The binder covered a largely helical surface of homeodomain-interacting protein kinase 1-like from Atlantic mackerel (Scomber scombrus). This surface combined a patch of nonpolar side chains with charged helix residues and an adjoining loop.

Target sequence: MGTTSSSSADDSCIEDYKFLSRLGYGGFGDVFKCVDKRTKKIVALKVSNRPWGLVREASMLKKLMDHKLDQCNIVKFYNSFGTDRCLVFEPLDISLKGHLAETKVVMQLQDIRTVIEQMAEALDALKKIGVIHSDVNTNNIMLMDRVRPFRVKLIDFGMAISTCSAEQSHIDHGYSNR

Starting sequence of the 73-residue helical minibinder: MEIKEVRKKALKILTKYSSLKIVKFFLELLEIAYEEEKKENGGGSEIAKELKEIIEKLKEMKKEMIKKKEKKQ

All structures and binding effects here came from computer prediction, not experiment. Each design introduced mutations into the best binder so far, called the template, and was compared with it.

## Design 1: E2N, Y17A, F25M, E36D

Binder E2 lay against target R113, and E36 against target V106. The binder's loop residue Y17 touched target L123 and K127 and hydrogen-bonded to the backbone of L123 and D124. Binder F25, in helix 2, contacted target M119, V136, N137, T138 and I141.

Together, the four mutations were predicted to impair binding severely and were dropped. No reliable binding pose emerged. Losing two aromatic rings may have removed too much packing, but no single mutation could be blamed.

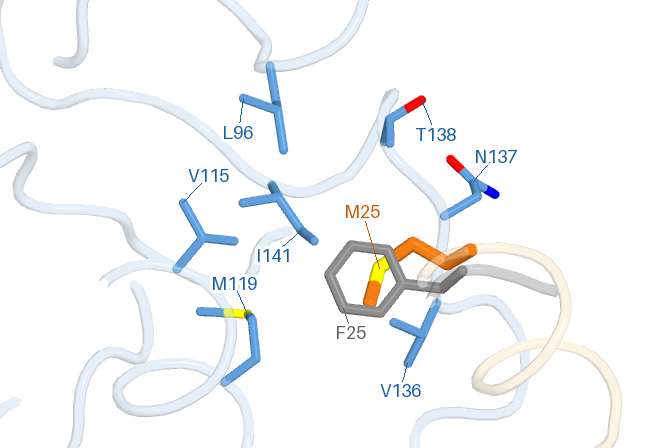
F25M near target M119, V136 and I141, with the old side chain gray, the new one orange and target residues blue. The close-ups each come from a single predicted structure, whose polar contacts are dashed; the text follows the consensus of the predictions, so the two can differ.

## Design 2: V6I

Binder V6, in helix 1, rested against target R113. Isoleucine was predicted to improve binding, and this design became the template. I6 kept the same partner, so its extra carbon probably just fitted more snugly against the nonpolar stem of the arginine.

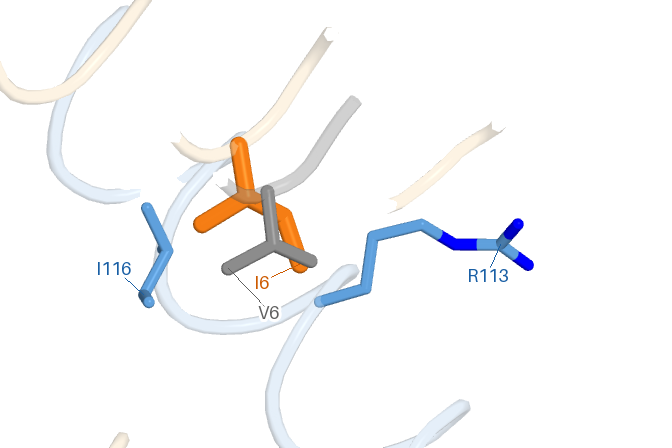
V6I beside target R113 and I116.

## Design 3: F25M

In the template, binder F25 sat among target M119, V136, T138 and I141. Methionine alone made a poorer predicted binder and was not kept.

M25 touched target V136, N137 and I141 but lost M119 and T138. Binder L29 also lost target V115, although binder E28 gained a hydrogen bond to T138. A slim, flexible chain probably filled this mostly nonpolar pocket less well than a broad ring.

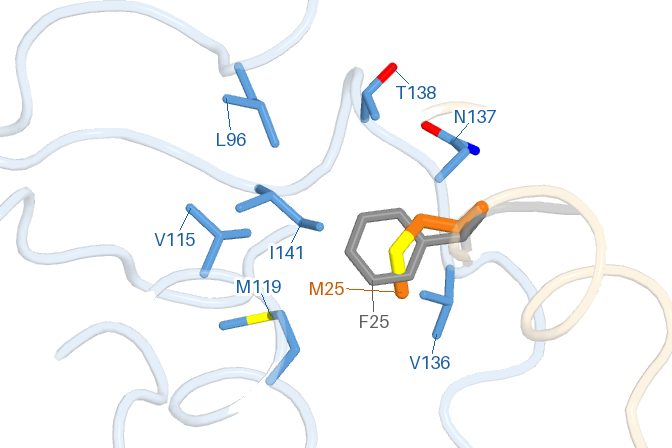
F25M among target V115, M119, V136, T138 and I141.

## Design 4: I3F

Near the start of helix 1, binder I3 leaned on target L109. Phenylalanine was predicted to diminish binding, so isoleucine stayed. F3 still touched L109, and the contacts alone did not explain the loss.

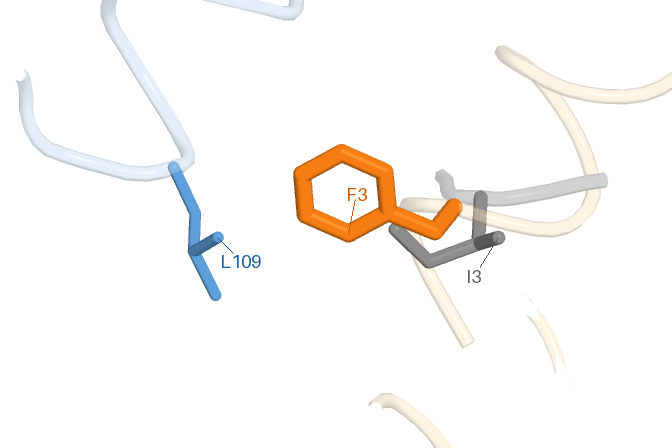
I3F next to target L109.

## Design 5: E28Q

Binder E28, in helix 2, only grazed target L100 and T138. Replacing its acid with an amide was predicted to be very harmful, and the template was retained.

Q28 still brushed T138, and binder K72 gained a contact with target Y175. These changes did not account for so large an effect. The negative charge may have mattered, since glutamine has nearly the same shape.

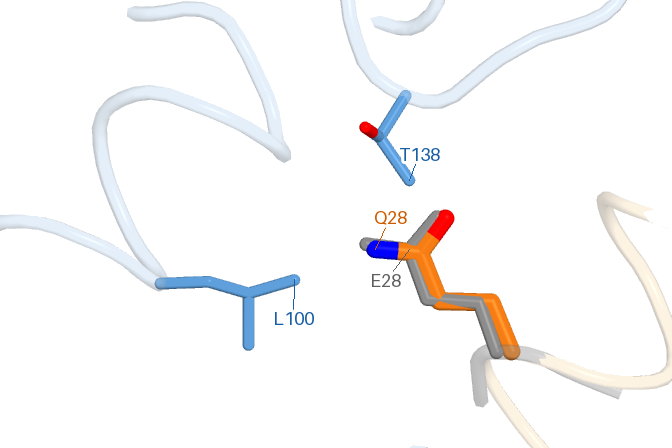
E28Q with target L100 and T138.

## Design 6: E2Q, I3D, L30F, I32G

Binder E2 packed against target R113 and formed a salt bridge with it, while I3 touched target L109. In helix 2, L30 lightly contacted target I116, and I32 lay against target L100 and I112.

The combination was predicted to destabilize the complex greatly and was discarded. Its pose was too uncertain to interpret. Possible causes included a charge placed beside a leucine and a glycine, which tends to weaken helices and has no side chain to pack.

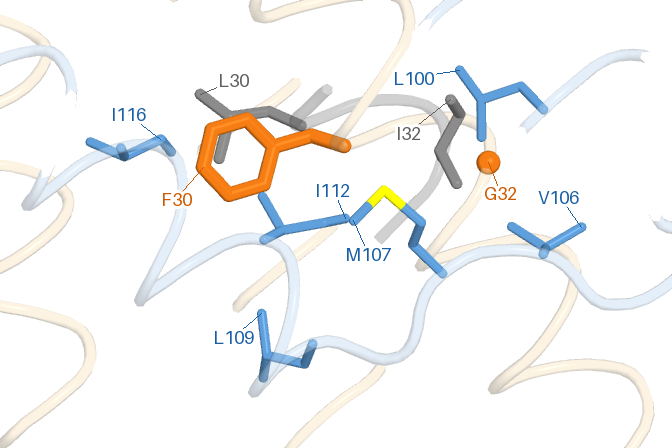
I32G and L30F near target L100, I112 and I116.

## Design 7: E2V

Here the only residue replaced was binder E2, which packed on and paired its charge with target R113. Valine was predicted to be harmless but offered no clear gain, so it was not adopted. V2 touched target L109 and R113, suggesting that nonpolar contact could make up for the lost salt bridge.

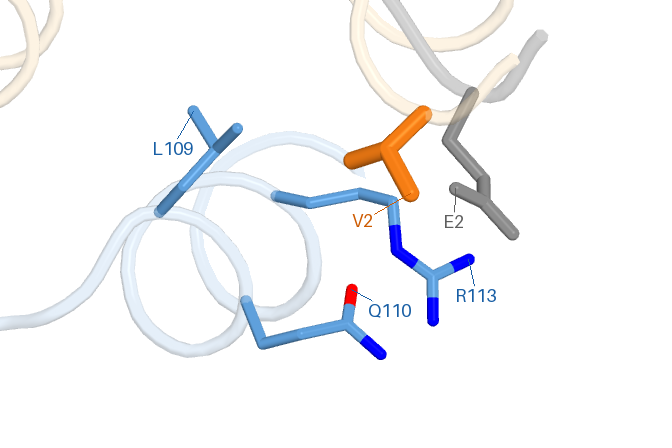
E2V beside target L109, Q110 and R113.

## Design 8: Y17H

In this template, binder Y17 lay against target L123, K127 and I132 and hydrogen-bonded to the backbone of L123, K127 and V131. Histidine was predicted to boost binding and was carried forward.

H17 kept its packing on L123 and K127 and formed a hydrogen bond to target D124. The smaller ring, whose nitrogen can donate a hydrogen bond to an acid, may have suited this polar edge better. Other contacts shifted too: binder E2, E5 and E28 gained target Q110, R113 and T138, respectively, while binder I3 and L29 lost target L109 and V115.

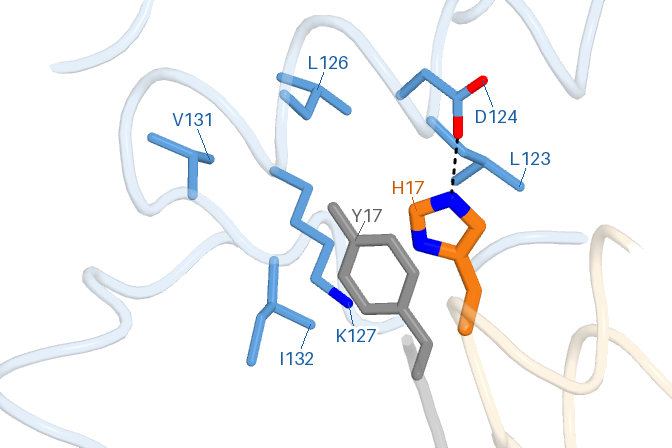
Y17H near target L123, D124 and K127.

## Design 9: L29W

Binder L29, in helix 2, packed against target I112 in the nonpolar patch. Tryptophan made a far poorer predicted binder and was rejected. The model found no dependable pose, perhaps because the double ring was too bulky for the space leucine had occupied.

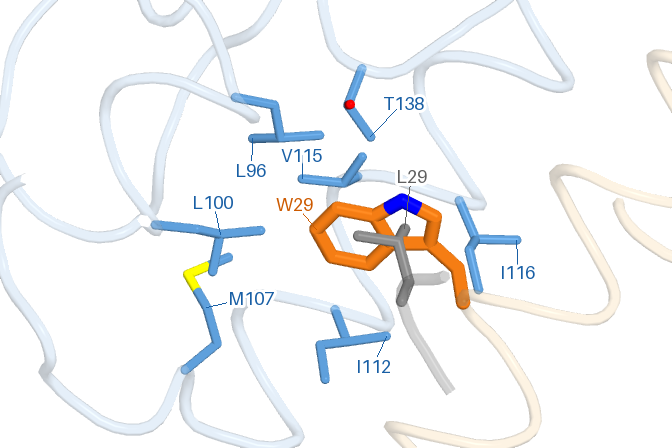
L29W among target L96, I112, V115 and I116.

## Design 10: E2L, E36H

Binder E2 now touched target Q110 and R113, and E36, late in helix 2, touched target V106. The pair of mutations was predicted to be helpful, and both entered the template.

L2 reached target L109 as well as Q110 and R113, H36 stayed on V106, and binder E5 gained a salt bridge to R113. Leucine may have added useful nonpolar packing. However, valine had reached L109 without a gain, and neither new mutation was tested alone, so the credit could not be assigned.

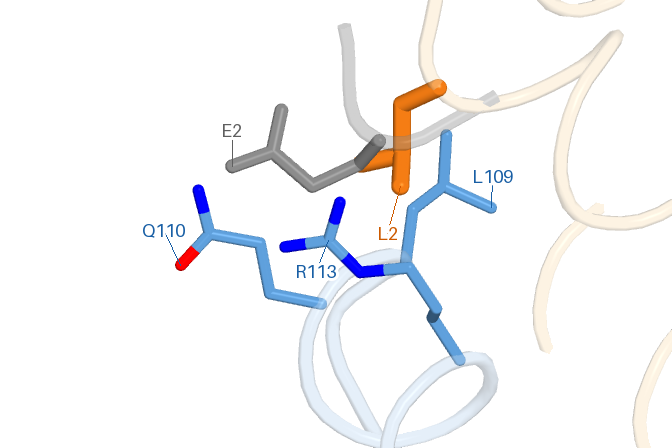
E2L with target L109, Q110 and R113.

## Design 11: I3V, F25Y, L29F, H36M

Binder I3 contacted target L109, and H36 contacted target V106. Between them, binder F25 touched target V115, M119, V136, T138 and I141, while L29 touched target L96 and I112.

This set was predicted to diminish binding sharply and was abandoned. No trustworthy pose was obtained. A buried hydroxyl at position 25 or crowding at 29 could have been responsible. Crowding would agree with the L29W result, though neither cause was isolated.

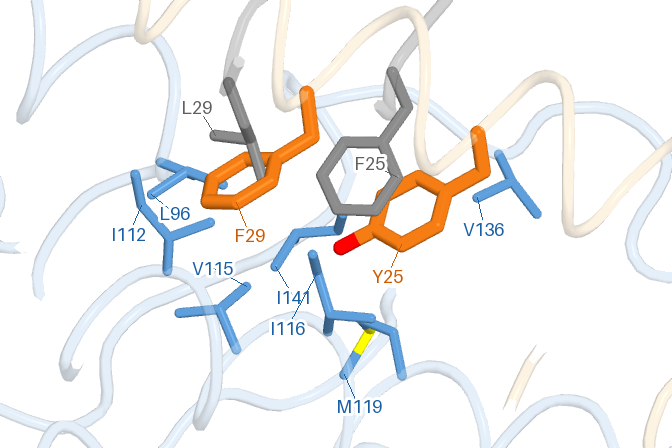
F25Y and L29F near target L96, I112, M119 and V136.

## Design 12: L20I

Binder L20, at the start of helix 2, made no lasting contact with the target. Isoleucine left predicted binding essentially unchanged, and leucine was retained.

I20 also stayed clear of the target, which probably explained the tolerance. Nearby, binder K21 gained a hydrogen bond to the backbone of target S134, while binder I22 lost target L123.

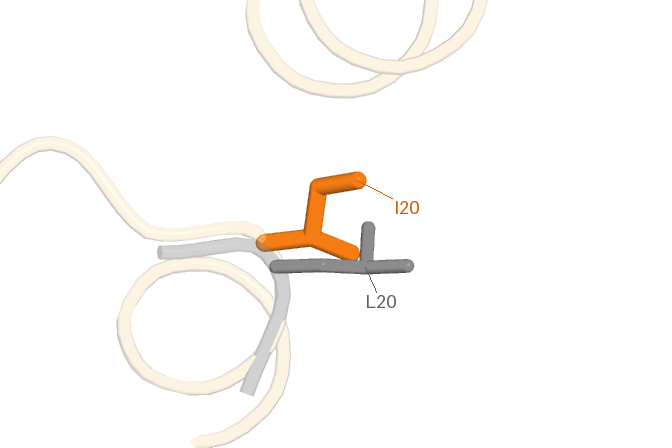
L20I, with no target residue close enough to draw.

## Design 13: K39R

Binder K39, toward the end of helix 2, had no regular partner on the target. Arginine was predicted to be neutral and was not taken up. R39 found no partner either, so the swap merely preserved a positive charge outside the interface.

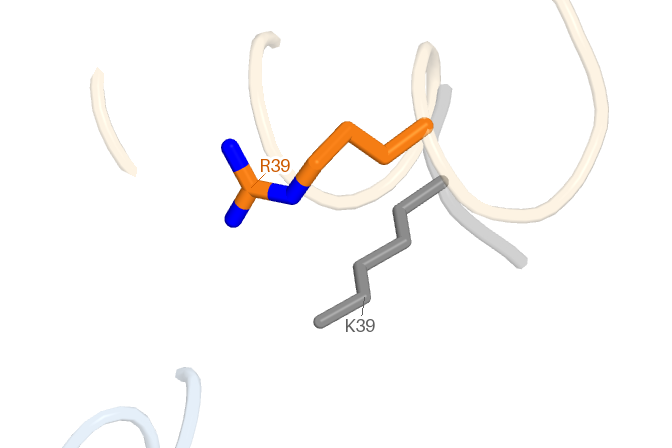
K39R, with no target residue within drawing range.

## Design 14: K9L, I13V, S19D, I32Q

In helix 1, binder K9 lay against target E117, and I13 against target I116 and A120. Binder S19, in the loop, had no persistent target contact, while I32 touched target L100 and V106. Together, the mutations were predicted to stabilize the complex, and all four were kept.

L9 packed on I116 as well as E117, whereas V13 retained only A120. D19 remained off the target. Q32 kept L100, lost V106 and hydrogen-bonded to the backbone of target M107. Leucine may have taken over covering I116 while glutamine satisfied a backbone polar group, but their separate contributions were unknown.

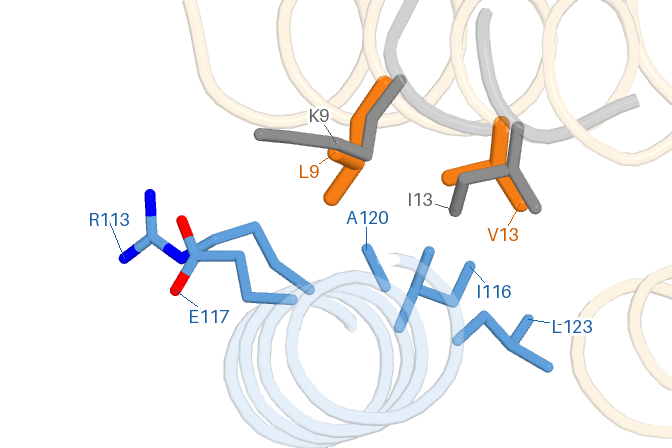
K9L and I13V facing target I116, E117 and A120.

## Design 15: V23A

Binder V23, in helix 2, did not consistently touch the target. Alanine was predicted neither to improve nor to impair binding, and the template stood. A23 likewise made no stable contact, suggesting that the interface did not need the two methyl groups removed.

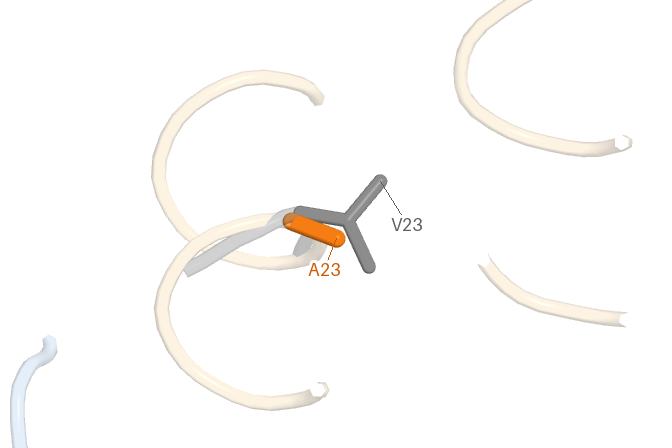
V23A, with no target residue near enough to show.

## What the predictions favored

Design 14 was the best overall and a far better predicted binder than the start, with a confidently modelled interface. It carried E2L, V6I, K9L, I13V, Y17H, S19D, I32Q and E36H.

Final sequence: MLIKEIRKLALKVLTKHSDLKIVKFFLELLEQAYEHEKKENGGGSEIAKELKEIIEKLKEMKKEMIKKKEKKQ

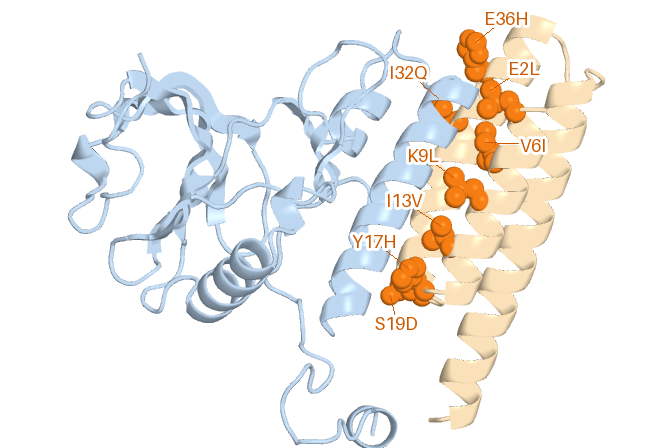
The final complex, with the target pale blue, the binder pale orange and side chains that differ from the start as orange spheres.

The predictions favored a closely fitted nonpolar center on binder helix 2: phenylalanine at 25 against target V115, M119, V136 and I141, and leucine at 29 against target L96, M107 and I112. Along helix 1, they favored aliphatic residues facing the target stretch from L109 to A120. Isoleucine at 3 and 6 had individual support, while L2, L9 and V13 were supported only in combinations.

Around that center, the preferred binder residues were polar: histidine at 17 for target D124, glutamate at 28 beside target T138 and, less certainly, glutamine at 32 for the target M107 backbone and histidine at 36 on target V106. Binder E5, K16 and K21 formed modelled salt bridges with target R113, D124 and D135, but were never varied.

Conservative changes at the noncontacting binder positions 20, 23 and 39 brought no predicted benefit. The substitutions to avoid, according to the predictions, were phenylalanine at 3, methionine at 25, glutamine at 28 and tryptophan at 29.